On the target, a bacterial DUF2147 domain-containing protein, the binder covers a patch of β-strands and the loops around it. Hydrophobic side chains lie across the strands, bordered by acidic residues and several lysines. The binder is a 117-residue nanobody. Nothing here rests on a binding measurement: every structure and outcome is a prediction.

Target sequence: MKNLILSLTILLSSLVVSANETNPKIYGYWLNNDSEILLIQTNNTFSRRYQSEVLAKGELIIGDNNISVLRTDTGEEYKLEYFLGEKTLVVKKPNSDEAWLFTKVGD

Starting nanobody: QWQLVESGGGLVQAGGSLRLSCTASGFTVSTATMGWYRQTAGNEREWVAFIFPSGSTVYADSVKGRFTISRDNAKNTVYLQMNSLKPEDTAVYYCAASSRSVDRESWGQGTPVTVSS

Numbering runs sequentially along each chain, not by an antibody scheme. Each mutant is made from the best design so far, the incumbent, and compared with it.

Q: The binder's Glu105, in CDR3, rests against target Gly85 and hydrogen-bonds to the backbone of Glu86, close to that residue's negative charge. Does E105L improve, impair or maintain binding?

A: It likely impairs it, and the starting design stays. The mutant has no reliable placement on the target. The backbone hydrogen bond, which leucine's side chain cannot make, may be worth more than relief from charge repulsion.

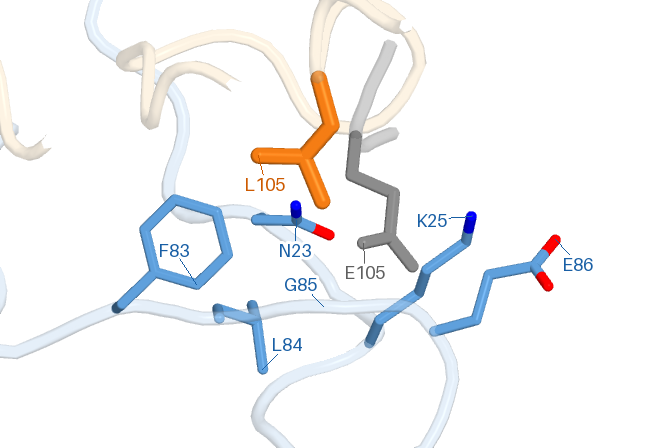
E105L, with the old side chain gray, the new one orange and target residues, including Gly85 and Glu86, blue. Each close-up shows one of several predicted models, with close polar atoms joined by dashes; a bond that most other predictions lack is treated as absent in the text.

Q: The binder's Thr57, in CDR2, only grazes target Lys92. If T57N were built, would it beat the incumbent?

A: Probably not; they are predicted to be about even. Asparagine grazes the same lysine, so this polar swap seems to change little.

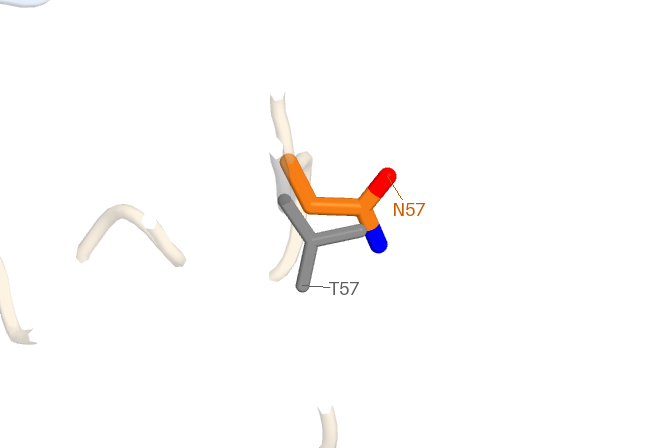
T57N, with no target residue near enough to draw.

Q: Next door, the binder's Val58 sits against target Lys92 and Ala99. In which direction does V58L shift affinity?

A: Upward; predicted affinity rises sharply, and this mutant becomes the incumbent. Leu58 keeps Ala99 but no longer packs against Lys92, while the binder's Arg100 gains a hydrogen bond to the backbone of target Glu21. Leucine's shape may suit the surface around the small alanine and let the whole nanobody settle better.

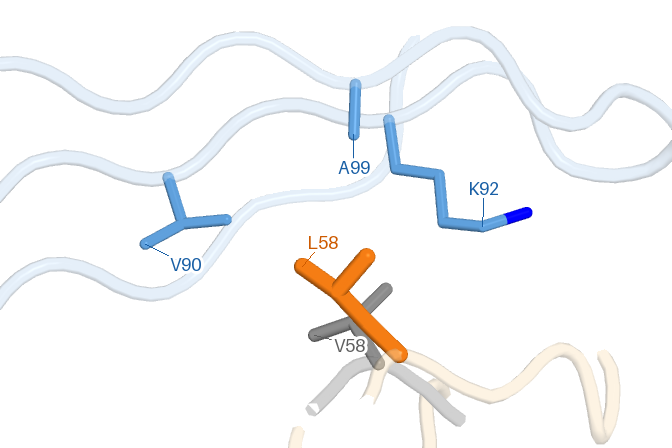
V58L beside target Val90, Lys92 and Ala99.

Q: The binder's Arg100, in CDR3, lies against target Asn20, Glu21, Gly63 and Asp64. It hydrogen-bonds to the backbones of Asn20 and Glu21, and through its own backbone to Asp64. Will R100S let the binder engage more strongly?

A: No, about as strongly by prediction, so arginine stays. Serine gives up Asn20 and Glu21 but keeps a backbone link to Asp64, and its hydroxyl bonds to Asp64 and the Gly63 backbone. The new local bonds plausibly offset the lost reach.

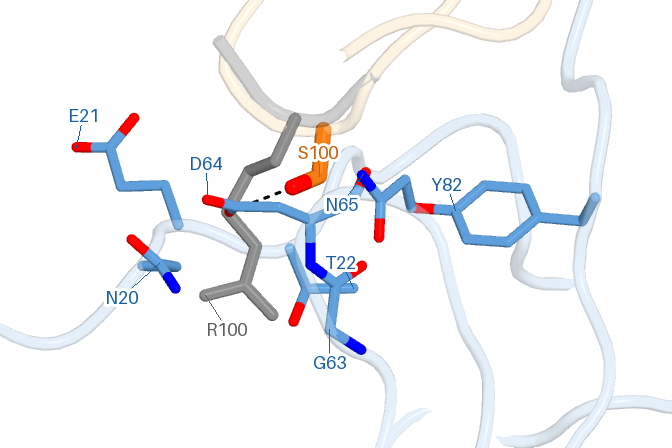
R100S among target residues including Asn20, Glu21, Gly63 and Asp64.

Q: The backbone of the binder's Ser101 hydrogen-bonds to target Asp64. Does the S101D mutant hold on as well as the incumbent?

A: Yes, it is expected to hold about as well, though it is not kept. Asp101 makes no lasting contact with the target, and the contacts do not explain why losing the bond costs so little.

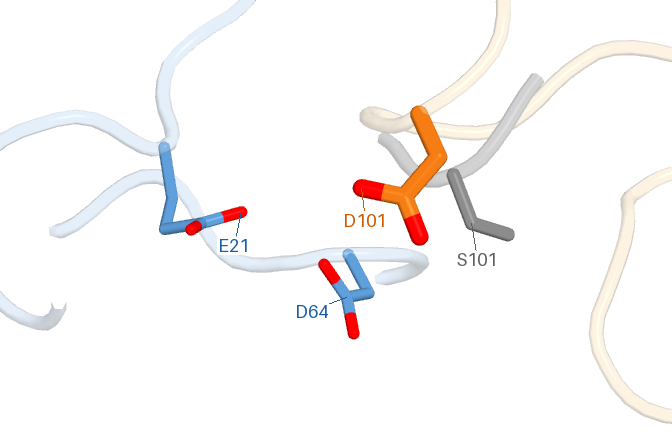
S101D with target Glu21 and Asp64.

Q: In CDR1, the binder's Thr33 hydrogen-bonds to the backbone of target Tyr82 and leans on Phe83. What happens to binding with T33F?

A: Predicted binding gets much weaker, and threonine stays. No dependable bound arrangement emerges. Phenylalanine has no hydroxyl to offer the strand's backbone, and its ring is probably too large for the space.

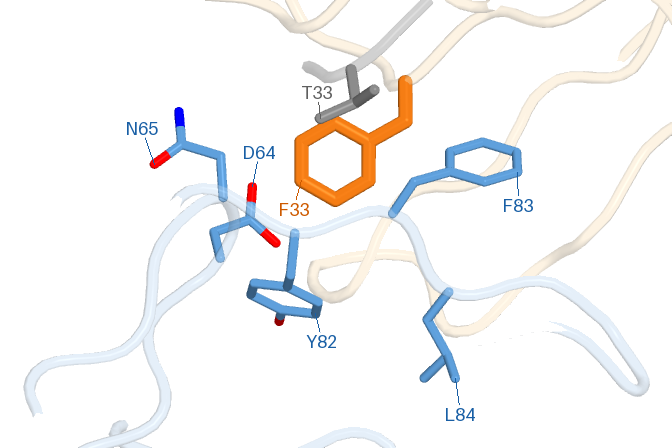
T33F with target residues including Tyr82, Phe83 and Leu84.

Q: The binder's Asp103, in CDR3, just brushes target Asn23 and Lys25. Is D103E likely to improve, impair or maintain binding?

A: It likely maintains it, leaving the incumbent in place. Glutamate brushes the same residues, so carrying the charge a little farther out appears to add nothing.

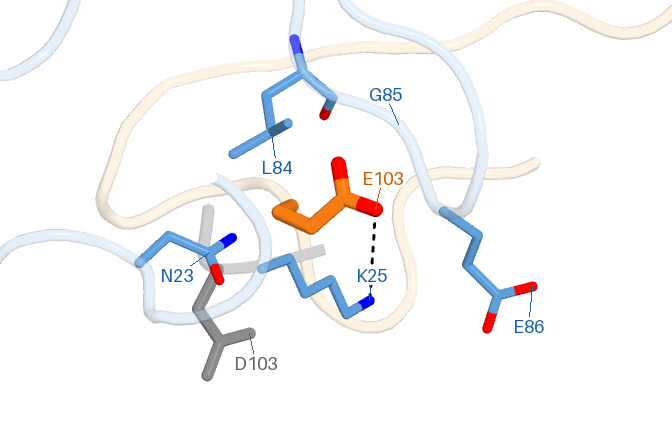
D103E with target residues including Asn23, Lys25 and Glu86.

Q: Suppose that same lightly engaged aspartate is replaced by an aromatic residue. Would D103Y beat the incumbent?

A: Probably not; the prediction puts them roughly level. Tyrosine only skims target Asn23, and its ring apparently finds no surface to settle on.

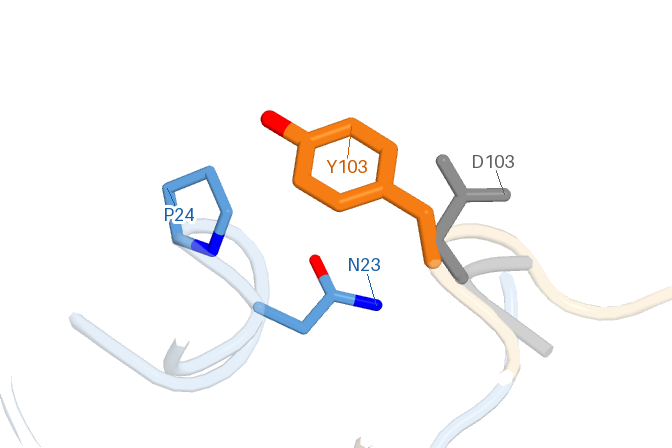
D103Y with target Asn23 and Pro24.

Q: The binder's Ser54, in CDR2, hydrogen-bonds to target Glu81 through both its hydroxyl and its backbone. Which way does S54V move affinity?

A: Downward; predicted affinity drops steeply, so serine stays. The mutant cannot be placed on the target with confidence. Valine would put a branched, nonpolar group where the carboxylate had a hydrogen-bond donor, a likely reason for the loss.

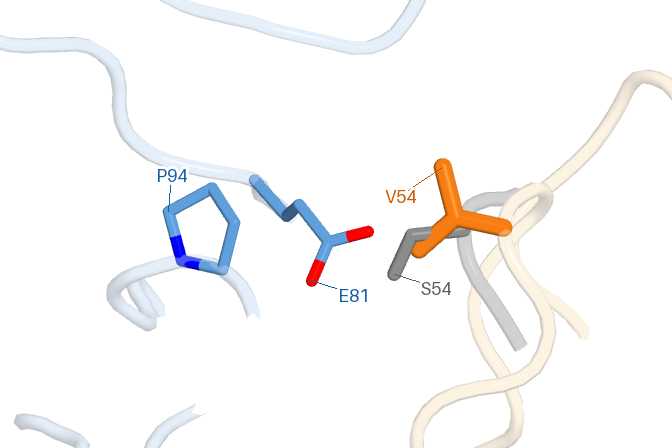
S54V with target Glu81 and Pro94.

Q: Back at the binder's Asp103, with its faint touch on target Asn23 and Lys25, will D103Q make for stronger engagement?

A: Yes, it is predicted to bind more strongly, and D103Q joins V58L in the incumbent. Gln103 has no persistent partner on the target, so contacts do not explain the gain. Nor does removing the charge suffice, since neutral tyrosine brings no benefit.

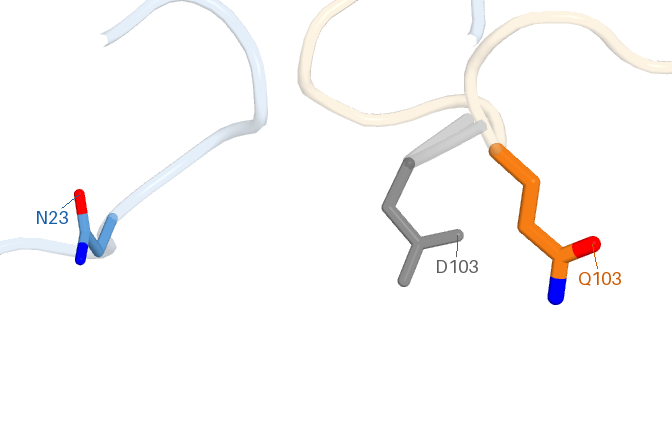
D103Q with target Asn23.

Q: In this incumbent, the binder's Ser54 still bonds to target Glu81 by side chain and backbone. Does the S54K mutant hold on as well?

A: No, its computed hold is far poorer, with no trustworthy binding position, and it is dropped. Lysine could in principle pair with glutamate, but its long chain probably cannot reproduce serine's close-range geometry.

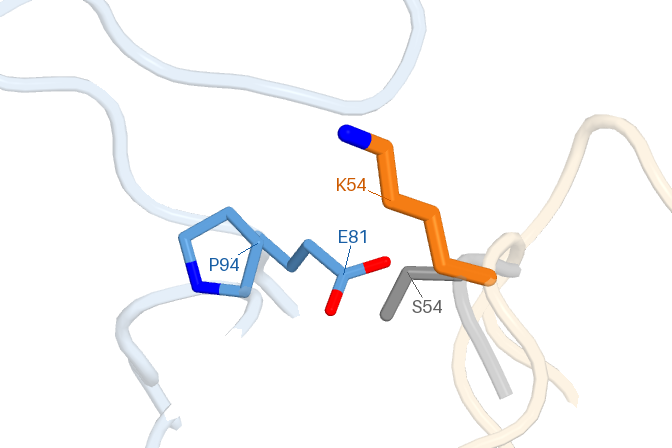
S54K with target Glu81 and Pro94.

Q: The binder's Thr33 still meets the target's Tyr82 backbone and Phe83. What happens if we go with T33F now that D103Q is present?

A: Modelled binding again gets much weaker, and the incumbent stands. Once more there is no convincing complex, which suggests a local problem of fit that the change in CDR3 cannot rescue.

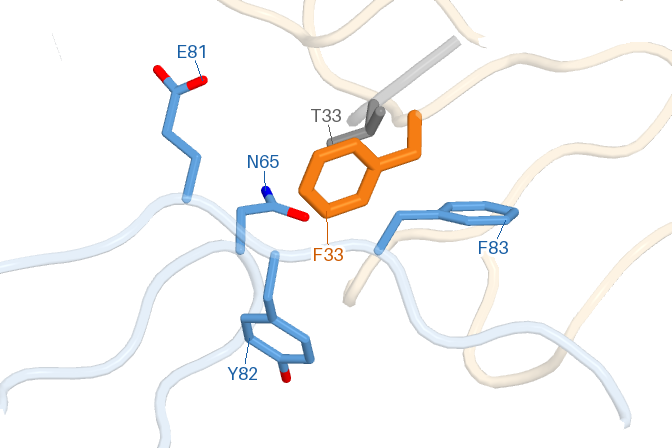
T33F with target Asn65, Glu81, Tyr82 and Phe83.

Q: The binder's Arg104, in CDR3, makes only glancing contact with target Lys25. Should we expect R104V to improve, impair or maintain binding?

A: It likely impairs it, and the replacement is not kept. Valine has no stable contact with the target. Taking a positive charge away from a lysine is evidently not enough to help, and such sparse contacts leave the loss unexplained.

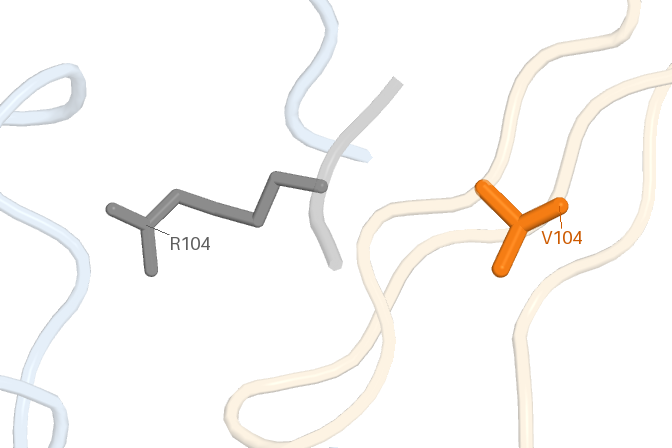
R104V, with the old binder laid onto the new pose and no target residue near enough to draw.

Q: If R104D were built instead, reversing the charge that brushes target Lys25, would it beat the incumbent?

A: Most likely, yes. Predicted binding improves, and the incumbent becomes V58L/D103Q/R104D. Asp104 lightly touches target Asn23, Lys25 and Leu84. Attraction to the lysine, which neither arginine nor valine offers, is a plausible cause, although no salt bridge appears.

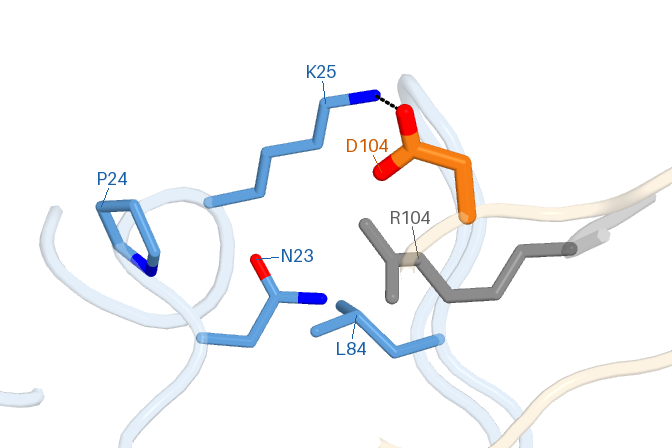
R104D with target Asn23, Pro24, Lys25 and Leu84.

Q: The binder's Ser54 retains its hydroxyl and backbone bonds to target Glu81. In which direction does S54G shift affinity?

A: Downward, by a large predicted margin, so serine remains. This mutant also lacks a well-defined bound position. Glycine adds no bulk, so crowding cannot account for all the losses here. What valine, lysine and glycine share is the missing hydroxyl, which points to its bond with Glu81.

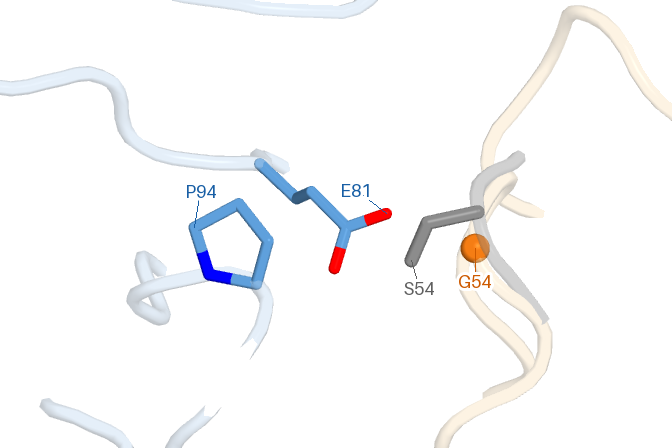
S54G with target Glu81 and Pro94.

Q: The binder's Ser99, in CDR3, nestles against target Asp64. Will S99T let the binder engage more strongly?

A: No, less strongly according to the prediction, and the incumbent holds. Threonine only skims target Asp64 and Tyr82. Its extra methyl group may keep the loop from sitting as close.

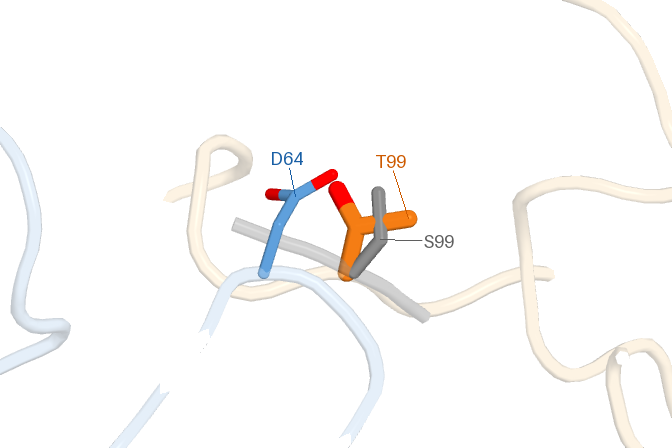
S99T with target Asp64.

Q: The binder's Leu58 rests on target Ala99. Does the L58M mutant hold onto the target as well as before?

A: No, it is expected to hold less well, so leucine stays. Methionine reaches target Val90 as well as Ala99, but binder Ser56 loses its hydrogen bond to target Lys92, and binder Arg100 stops packing against target Glu21. The longer side chain may shift the nanobody, gaining a local contact at the expense of others.

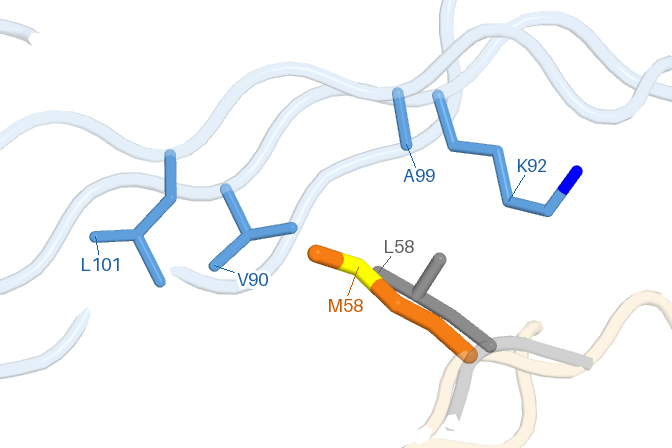
L58M with target Val90, Lys92, Ala99 and Leu101.

Q: The binder's Thr57 is still in marginal contact with target Lys92. What happens to binding with T57E?

A: Nothing really; predicted binding is roughly unchanged, and threonine stays. Glutamate is just as marginal a neighbor to Lys92, suggesting that this position is poorly placed to exploit an opposite charge.

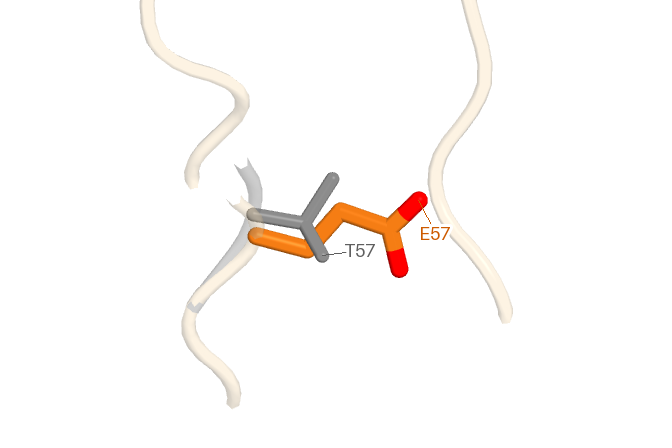
T57E, with no target residue near enough to draw.

The best design overall is V58L/D103Q/R104D. It is predicted to bind far better than the starting nanobody, with moderate confidence in its modelled interface.

Final nanobody: QWQLVESGGGLVQAGGSLRLSCTASGFTVSTATMGWYRQTAGNEREWVAFIFPSGSTLYADSVKGRFTISRDNAKNTVYLQMNSLKPEDTAVYYCAASSRSVQDESWGQGTPVTVSS

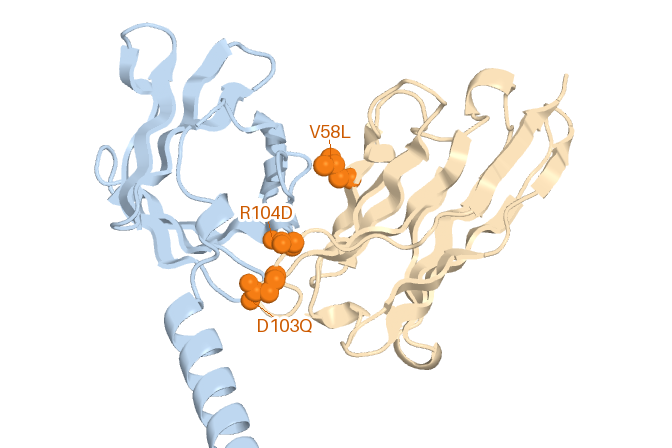
The whole final complex, with the target pale blue, the binder pale orange and the side chains changed by V58L/D103Q/R104D as orange spheres.

Taken together, the predictions favor a binder that covers the target's hydrophobic strands and secures their margins with short polar side chains. In the final model, binder Tyr37, Phe50, Ala96 and Ser98 gather around target Phe83, binder Trp47 covers target Leu101, and binder Phe52 lies against target Glu81, Tyr82 and Lys92, though no mutant tests these positions. At binder position 58, over target Ala99, leucine does better than either valine or methionine.

Among the binder's polar residues, the predictions favor Thr33 against the target's Tyr82 backbone, Ser54 against Glu81, a compact Ser99 beside Asp64, and Glu105 against the Glu86 backbone. At the fringe near target Asn23 and Lys25, they prefer glutamine at binder position 103 and aspartate at 104, for less certain reasons. Binder positions 57, 100 and 101 tolerate the replacements tried without gaining from them. The changes to avoid are nonpolar replacements like valine at 104 or leucine at 105, added bulk at 99 and, above all, a large ring at 33 or the loss of serine at 54.